User: Which surface of the target does this binder cover? The target is a DNA primase from Roseobacteraceae, possibly just one domain, and the binder is an 82-residue minibinder.

Target sequence: MRYLIVTCLALLPGATLAANPDCEVMGGIVDKIVAERVEGTEMMAAMETVAADYTGDQERFVGTIPHLTDWVYNGLPEEHLTAEAGQAFATQCAAQ

Starting binder: MTLEEQLQAQQEIFNRLMAAYAAEAKPPRKLRRRVMKKAADGTATDKELEELAKKIDVFNLNRELALLLNKLTVESIIAQNQ

Computed backbone of the complex, before any changes:
């Protein structure tokens, strides 16, 4: 009974991904920072390089970049430094 | 370092970050009070209302990110000790 209810919920009409546009943008920021870390860029230089892309309508994300940079450099194990890191972040972010 | 020590260290980092966000709320609260007082008097401009909304949005975005990153870091600490 309980498991059938869960299965039926997974099949609801409009089963589009529960996209969170802010989470998608921050996932892209994570991907840019991971690329910098993989290339061996120093953390502060990576932060500055990535921040340069967030102007105009995207300027509201500039304050997130120091937090995401610190997390990628100091909180993310090397095994998670992959092209999937931003997508994994966006998924966990949207599940909030 | 033990699991308990790692979790306590992360909790202290998180507490300091959340205190910093609470302190930053004062500039948005002062702006909010001014703009809401002007709105009650009928003198707030659309630009003033928009600027307030933007500052609140940025504050909430960064606060929610800090909460998420702490959750992810704690989960990683626990997983590495299993």
């Amino acid at each position: 009974m309980r498991y059938l209810i869960v299965t039926c919920l997974a099949l609801l009409p409009g089963a589009t991904l529960a996209a969170n546009p802010d989470c998608e943008v921050m996932g892209g920021i994570v991907d840019k920072i991971v690329a910098e870390r993989v290339e061996g860029t120093e953390m502060m230089a990576a932060m500055e390089t990535v921040a340069a892309d967030y102007t105009g309508d995207q300027e509201r994300f500039v304050g997130t970049i120091p937090h995401l940079t610190d997390w990628v450099y100091n909180g993310l194990p090397e095994e998670h430094l992959t092209a999937e890191a931003g997508q994994a972040f966006a998924t966990q972010c949207a599940a909030q | 370092m033990t699991l308990e020590e790692q979790l306590q260290a992360q909790q202290e980092i998180f507490n300091r970050l959340m205190a910093a966000y609470a302190a930053e709320a004062k500039p948005p609260r002062k702006l909010r009070r001014r703009v809401m007082k002007k709105a009650a008097d009928g003198t707030a401009t659309d630009k003033e209302l928009e600027e307030l909304a933007k500052k609140i949005d940025v504050f909430n975005l960064n606060r929610e990110l800090a909460l998420l990153l702490n959750k992810l870091t704690v989960e990683s600490i626990i997983a590495q000790n299993q």

Expert: It covers a largely helical surface, where the target's nonpolar Met26, Phe61, Leu68, Trp71 and Phe89 lie alongside the more polar Arg60, Thr64, His67 and Gln92. The binder lays its second helix across this patch, while its first helix reaches target His67. None of these binders has been made or assayed, so every structure and outcome here is a prediction.

User: Would replacing binder leucine 65 with histidine make binding weaker than at the start, or stronger?

Expert: Much weaker, the predictions say. Leu65, on the second helix, nestles against the target's Met26, Thr64, Leu68 and Phe89. With histidine, no reliable binding arrangement emerges. A polar ring probably suits this greasy site poorly, and the starting design stays.

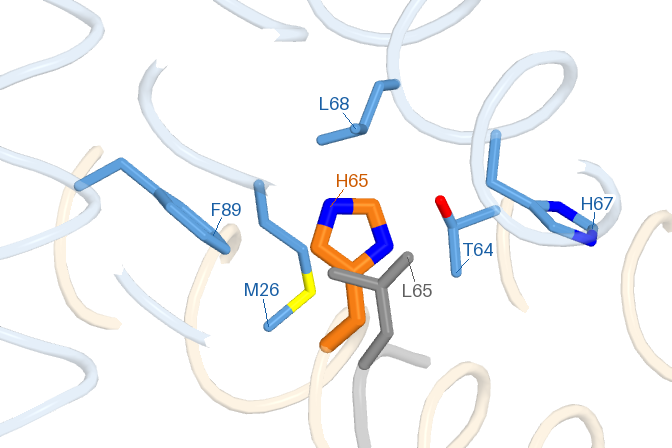
Leucine 65 to histidine, with the old side chain gray, the new one orange, and target Met26, Thr64, His67, Leu68 and Phe89 blue. Throughout, dashed lines are the polar contacts of just the one model drawn; a bond that most other predictions lack is treated as absent in the text.

User: Does changing binder leucine 68 to isoleucine lose or gain affinity?

Expert: It loses predicted affinity, so leucine stays. Both side chains meet target Phe89, Cys93 and Gln96, but contacts elsewhere rearrange. Although some form, binder Tyr21 loses its hydrogen bond to target His67, and binder Leu65 leaves target Met26. Branching nearer the backbone may alter how the helix settles.

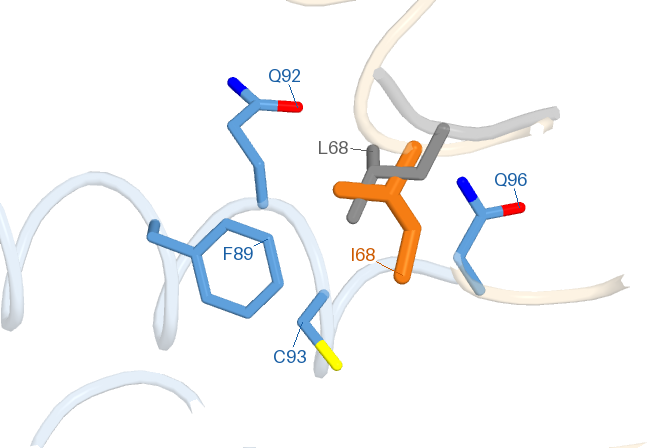
Leucine 68 to isoleucine, beside target Phe89, Gln92, Cys93 and Gln96.

User: If we change leucine 72 to serine, does the binder hold on any differently?

Expert: Yes, it is predicted to lose much of its hold. Further along the second helix, Leu72 rests against target Trp71, Phe89 and Gln92, whereas serine only grazes Trp71. A small polar group presumably leaves those aromatic rings uncovered. Leucine is retained.

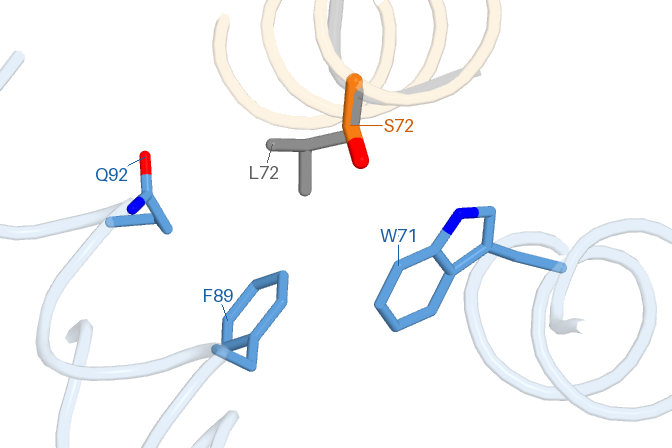
Leucine 72 to serine, with target Trp71, Phe89 and Gln92.

User: Predict the effect of tyrosine 21 to phenylalanine on complex formation.

Expert: Complex formation is predicted to be favoured, making this the best design so far. Tyr21, on the binder's first helix, hydrogen-bonds to target His67. Phenylalanine lacks the hydroxyl and just brushes that residue. Perhaps the bond does not repay the cost of taking the hydroxyl out of water, though the contacts alone don't explain the gain.

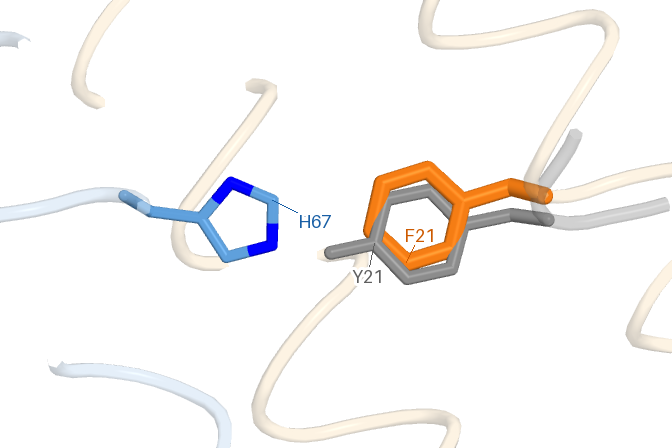
Tyrosine 21 to phenylalanine, near target His67.

User: Imagine a binder differing from that design only by leucine 61 to glutamate. How would its affinity compare?

Expert: Far lower affinity is expected, and the replacement is dropped. Leu61, on the second helix, fits among target Met26, Arg60, Phe61 and Thr64, while the glutamate variant cannot be placed with confidence. Even with an arginine nearby, burying a charge in place of leucine is probably costly.

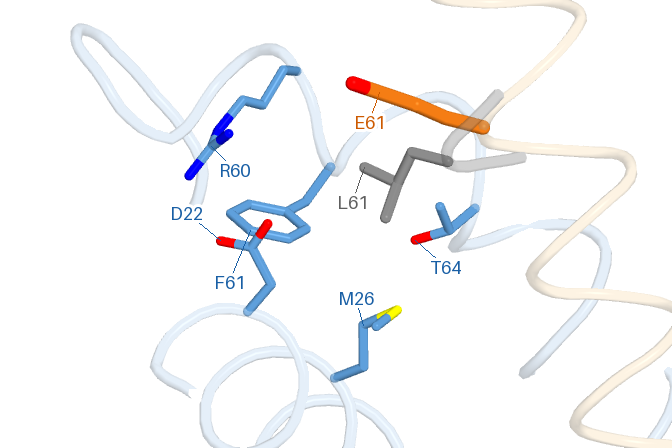
Leucine 61 to glutamate, with target Asp22, Met26, Arg60, Phe61 and Thr64.

User: Does asparagine 62 to proline weaken or strengthen the association?

Expert: It weakens the predicted association greatly. Binder Asn62 lies against target Gly63 and hydrogen-bonds to the backbone of target Thr64. Proline keeps the glycine contact but loses the bond. Having no backbone amide hydrogen, it may also distort the second helix. Asparagine stays.

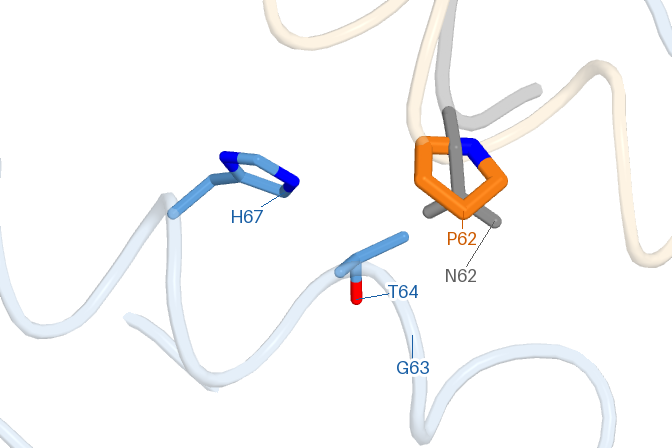
Asparagine 62 to proline, with the old binder laid onto the new pose beside target Gly63, Thr64 and His67.

User: Would the leucine 61 to valine variant bind more weakly than the best design so far, or more strongly?

Expert: Far more weakly, by prediction, so it is set aside. No dependable pose replaces the one in which leucine reaches target Met26 and Phe61. Valine is nonpolar too, but shorter and less comfortable in a helix, suggesting that greasiness alone is insufficient here.

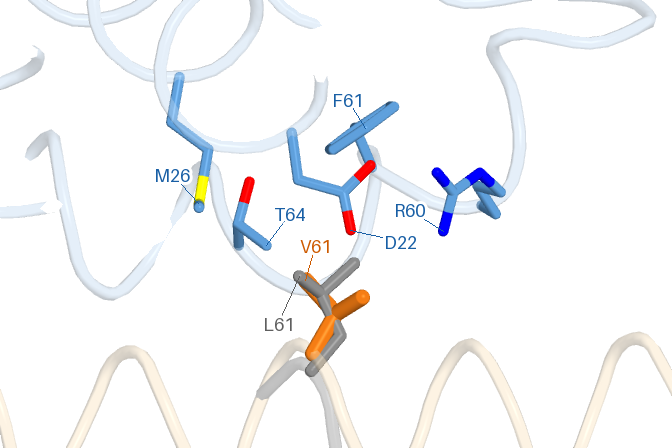
Leucine 61 to valine, with target Asp22, Met26, Arg60, Phe61 and Thor64.

User: Can you tell me whether arginine 63 to tyrosine loses or gains affinity?

Expert: It gains predicted affinity and joins Phe21 in the best design so far. Neither side chain at this second-helix position touches the target consistently. Elsewhere, binder Ser76 picks up a contact with Pro77 in a target loop. The benefit seems indirect, and its cause is unclear.

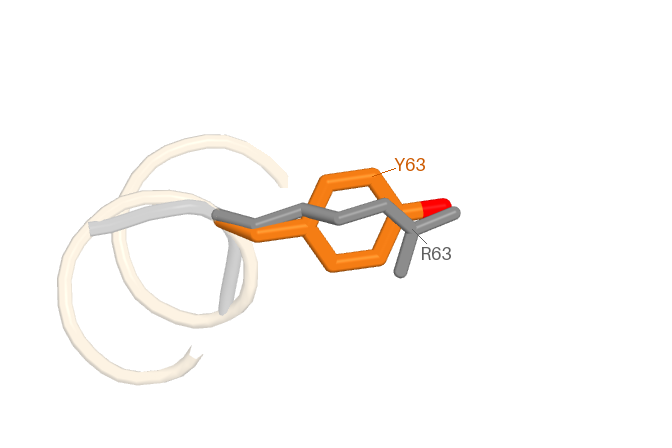
Arginine 63 to tyrosine, with no target residue close enough to draw.

User: If we swap proline 28 to leucine, does the binder's hold change?

Expert: Yes, it is predicted to hold on better, and Leu28 is carried forward with Phe21 and Tyr63. Neither residue makes a lasting target contact, but the binder shifts and its Leu17 comes against target His67. Removing a proline may let the first helix form more regularly and sit differently.

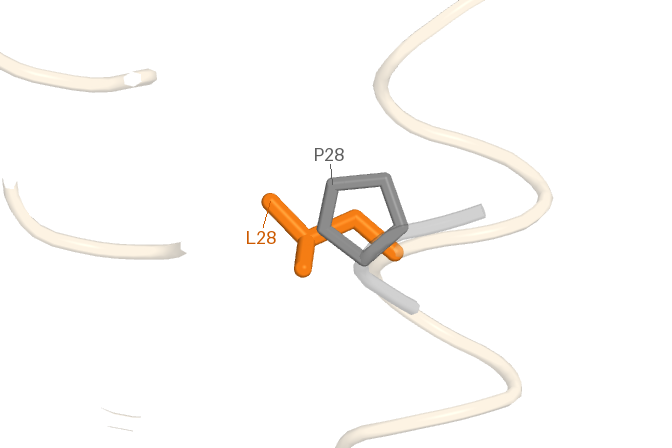
Proline 28 to leucine, with no target residue near enough to show.

User: What does leucine 61 to proline do to complex formation?

Expert: Complex formation is predicted to be strongly disfavoured, so leucine remains. Its contacts with target Met26, Arg60, Phe61 and Thr64 dwindle to a faint touch on Arg60. The binder also moves, and its Leu69 loses target Phe89. Proline probably both underfills the site and disturbs the helix.

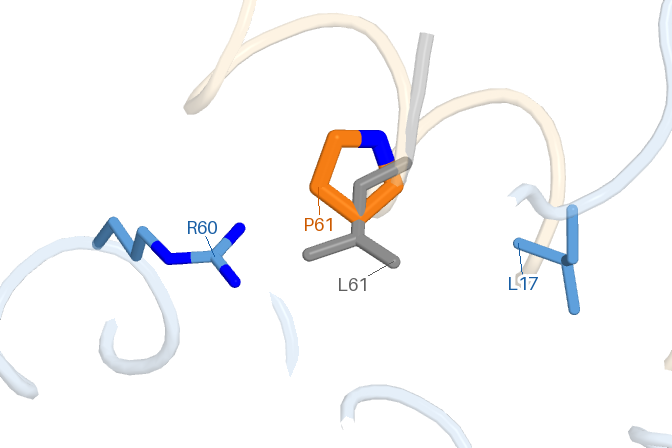
Leucine 61 to proline, with the old binder laid onto the new pose and target Leu17 and Arg60 drawn.

User: Suppose the only difference from the best design so far is leucine 69 to histidine. How does affinity compare?

Expert: Computed affinity is much lower, and the replacement is not kept. Leu69, on the second helix, sits against target His67, Leu68, Trp71 and Phe89. Histidine hydrogen-bonds to target His67 and Asp70 and still meets Trp71, but gives up Leu68 and Phe89. Binder Ser76 gains a bond to the backbone of target Gly75, while binder Phe21 loses target His67. The new hydrogen bonds apparently cannot make up for the lost nonpolar fit.

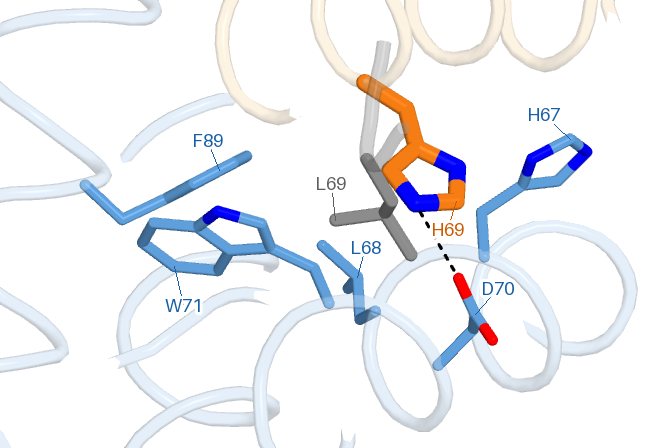
Leucine 69 to histidine, among target His67, Leu68, Asp70, Trp71 and Phe89.

User: Does serine 76 to methionine strengthen or weaken the association?

Expert: Neither, as modelled, so serine stays. Late in the second helix, Ser76 touches target Pro77. Methionine meets target Leu76 instead, and binder Leu17 parts from target His67. The larger side chain seems to trade contacts without net benefit.

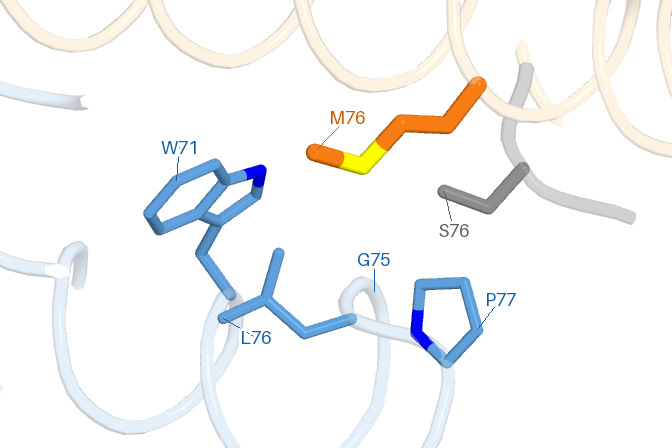
Serine 76 to methionine, near target Trp71, Gly75, Leu76 and Pro77.

User: Would leucine 69 to methionine make binding weaker or stronger?

Expert: Much weaker, according to the predictions. Methionine retains target Leu68, Trp71 and Phe89, but both it and binder Phe21 lose target His67. Together with the histidine trial, this suggests that leucine's branched shape matters, perhaps partly by supporting the packing around that target residue. Leucine is kept.

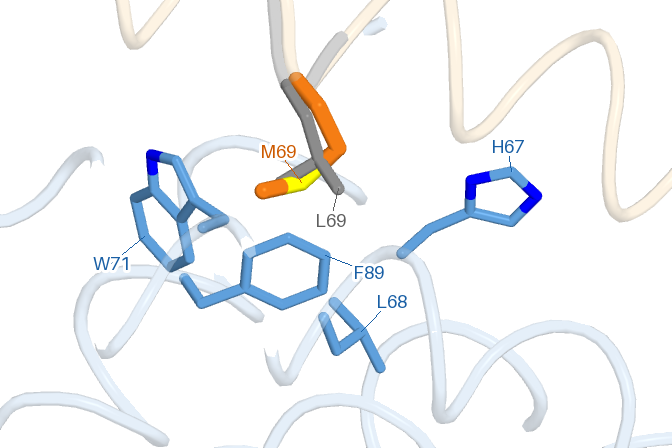
Leucine 69 to methionine, with target His67, Leu68, Trp71 and Phe89.

User: Is affinity lost or gained with lysine 71 to serine?

Expert: Neither gain nor loss is predicted. Lys71, on the second helix, only skims target Gln96, and serine has no persistent partner on the target. That glancing contact appears to contribute little. The best design so far is unchanged.

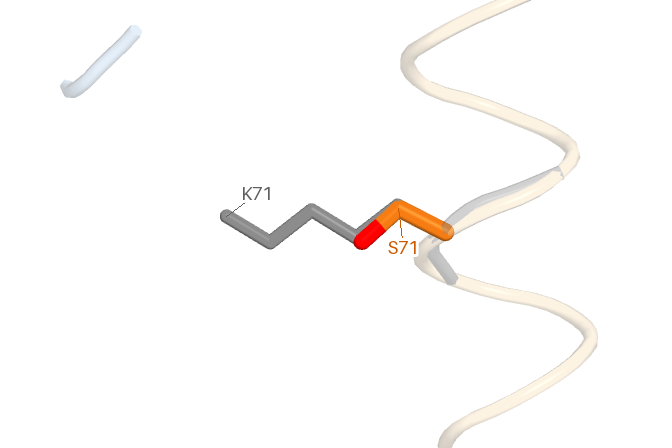
Lysine 71 to serine, with the old binder laid onto the new pose and no target residue close enough to draw.

User: With threonine 73 to leucine, does the binder hold on any differently?

Expert: Not really; the predicted hold is about the same. On the second helix, Thr73 lightly touches target Trp71 and Gly75, and leucine rests more fully on both. However, binder Phe21 loses target His67 and binder Leu69 loses target Phe89, which may cancel the gain. Threonine remains.

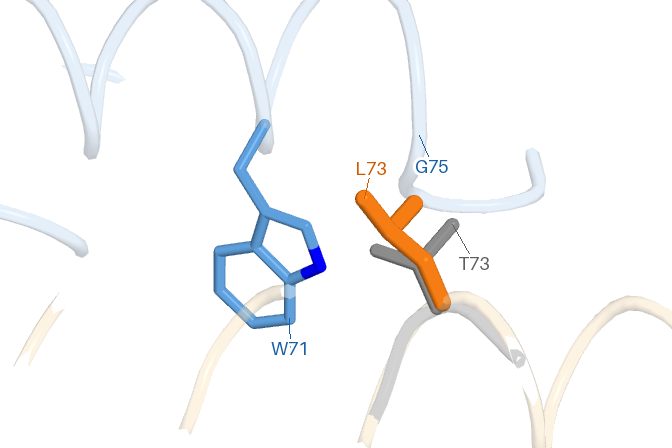
Threonine 73 to leucine, with the old binder laid onto the new pose near target Trp71 and Gly75.

User: Predict how valine 58 to glutamate affects complex formation.

Expert: It is predicted to leave complex formation essentially unaffected, so valine stays. Both residues lean against target Arg60 from the second helix. Glutamate offers an opposite charge, yet no new salt bridge appears, possibly because binder Asp57 already pairs with that arginine.

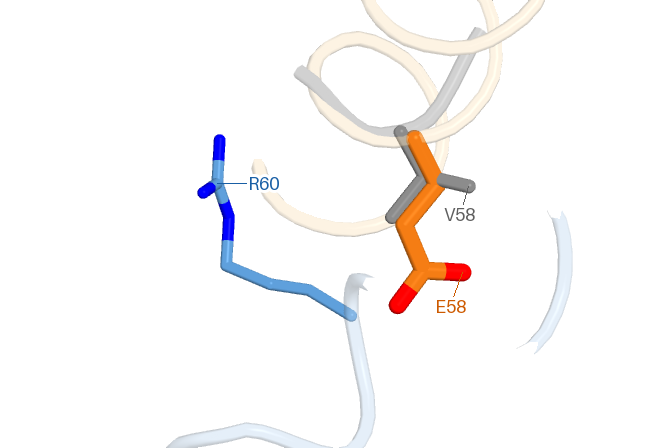
Valine 58 to glutamate, beside target Arg60.

User: Imagine changing only arginine 32 to glutamine. How would affinity compare with the best design so far?

Expert: Comparable affinity is expected, and arginine is retained. The binder's placement shifts, but neither side chain engages the target steadily from this first-helix position, so the charge probably matters little to the interface.

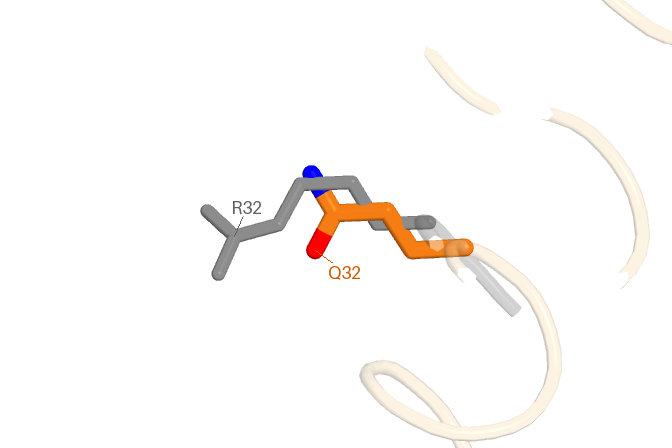
Arginine 32 to glutamine, with no target residue within drawing range.

User: Does leucine 61 to asparagine weaken or strengthen the association?

Expert: It sharply weakens the modelled association and is not carried forward. Leucine's fit against target Met26, Arg60, Phe61 and Thr64 gives way to an uncertain placement. Asparagine is branched like leucine, but smaller and polar. Alongside glutamate, valine and proline, it suggests that this site needs both leucine's reach and its nonpolar surface.

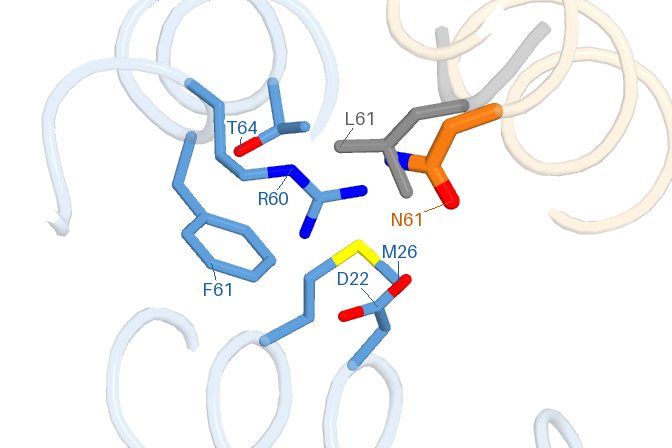
Leucine 61 to asparagine, with the variant laid onto the earlier design's pose beside target Asp22, Met26, Arg60, Phe61 and Thr64.

User: Which design is best overall?

Expert: The one combining tyrosine 21 to phenylalanine, proline 28 to leucine and arginine 63 to tyrosine. It is predicted to bind far better than the start, and its interface is modelled with confidence.

Final binder: MTLEEQLQAQQEIFNRLMAAFAAEAKPLRKLRRRVMKKAADGTATDKELEELAKKIDVFNLNYELALLLNKLTVESIIAQNQ

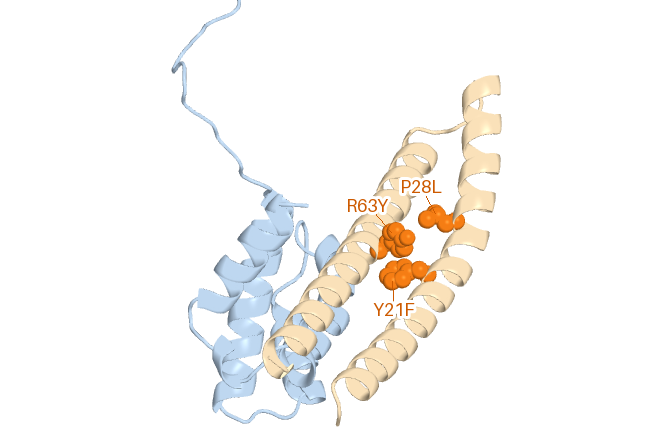
The whole final complex, with the target pale blue, the binder pale orange and the side chains that differ from the start as orange spheres.

User: What does this target want from a binder?

Expert: The predictions favour a stripe of leucines along one helix. Binder Leu61 covers target Met26 and Phe61, binder Leu65 and Leu69 share target Leu68 and Phe89, binder Leu68 meets target Phe89 and Cys93, and binder Leu72 lies on target Trp71 and Gln92. Every replacement tried in this stripe fares worse, including nonpolar ones, so shape appears to count along with greasiness.

Beside the stripe, the favoured design keeps Asn62 bonded to the backbone of target Thr64 and Asp57 paired with target Arg60, although no trial isolates that salt bridge. Its nonpolar Leu17 and Phe21 meet target His67, while its Ser76 and Gln80 rest on target Pro77. Away from the target, the predictions prefer leucine at binder position 28 and tyrosine at 63. Positions 32, 58, 71, 73 and 76 tolerate the replacements tried without benefiting.

The predictions argue against putting polar, charged, shorter or differently shaped side chains in the leucine stripe, against proline at the helical positions examined, and against giving up nonpolar packing for extra hydrogen bonds.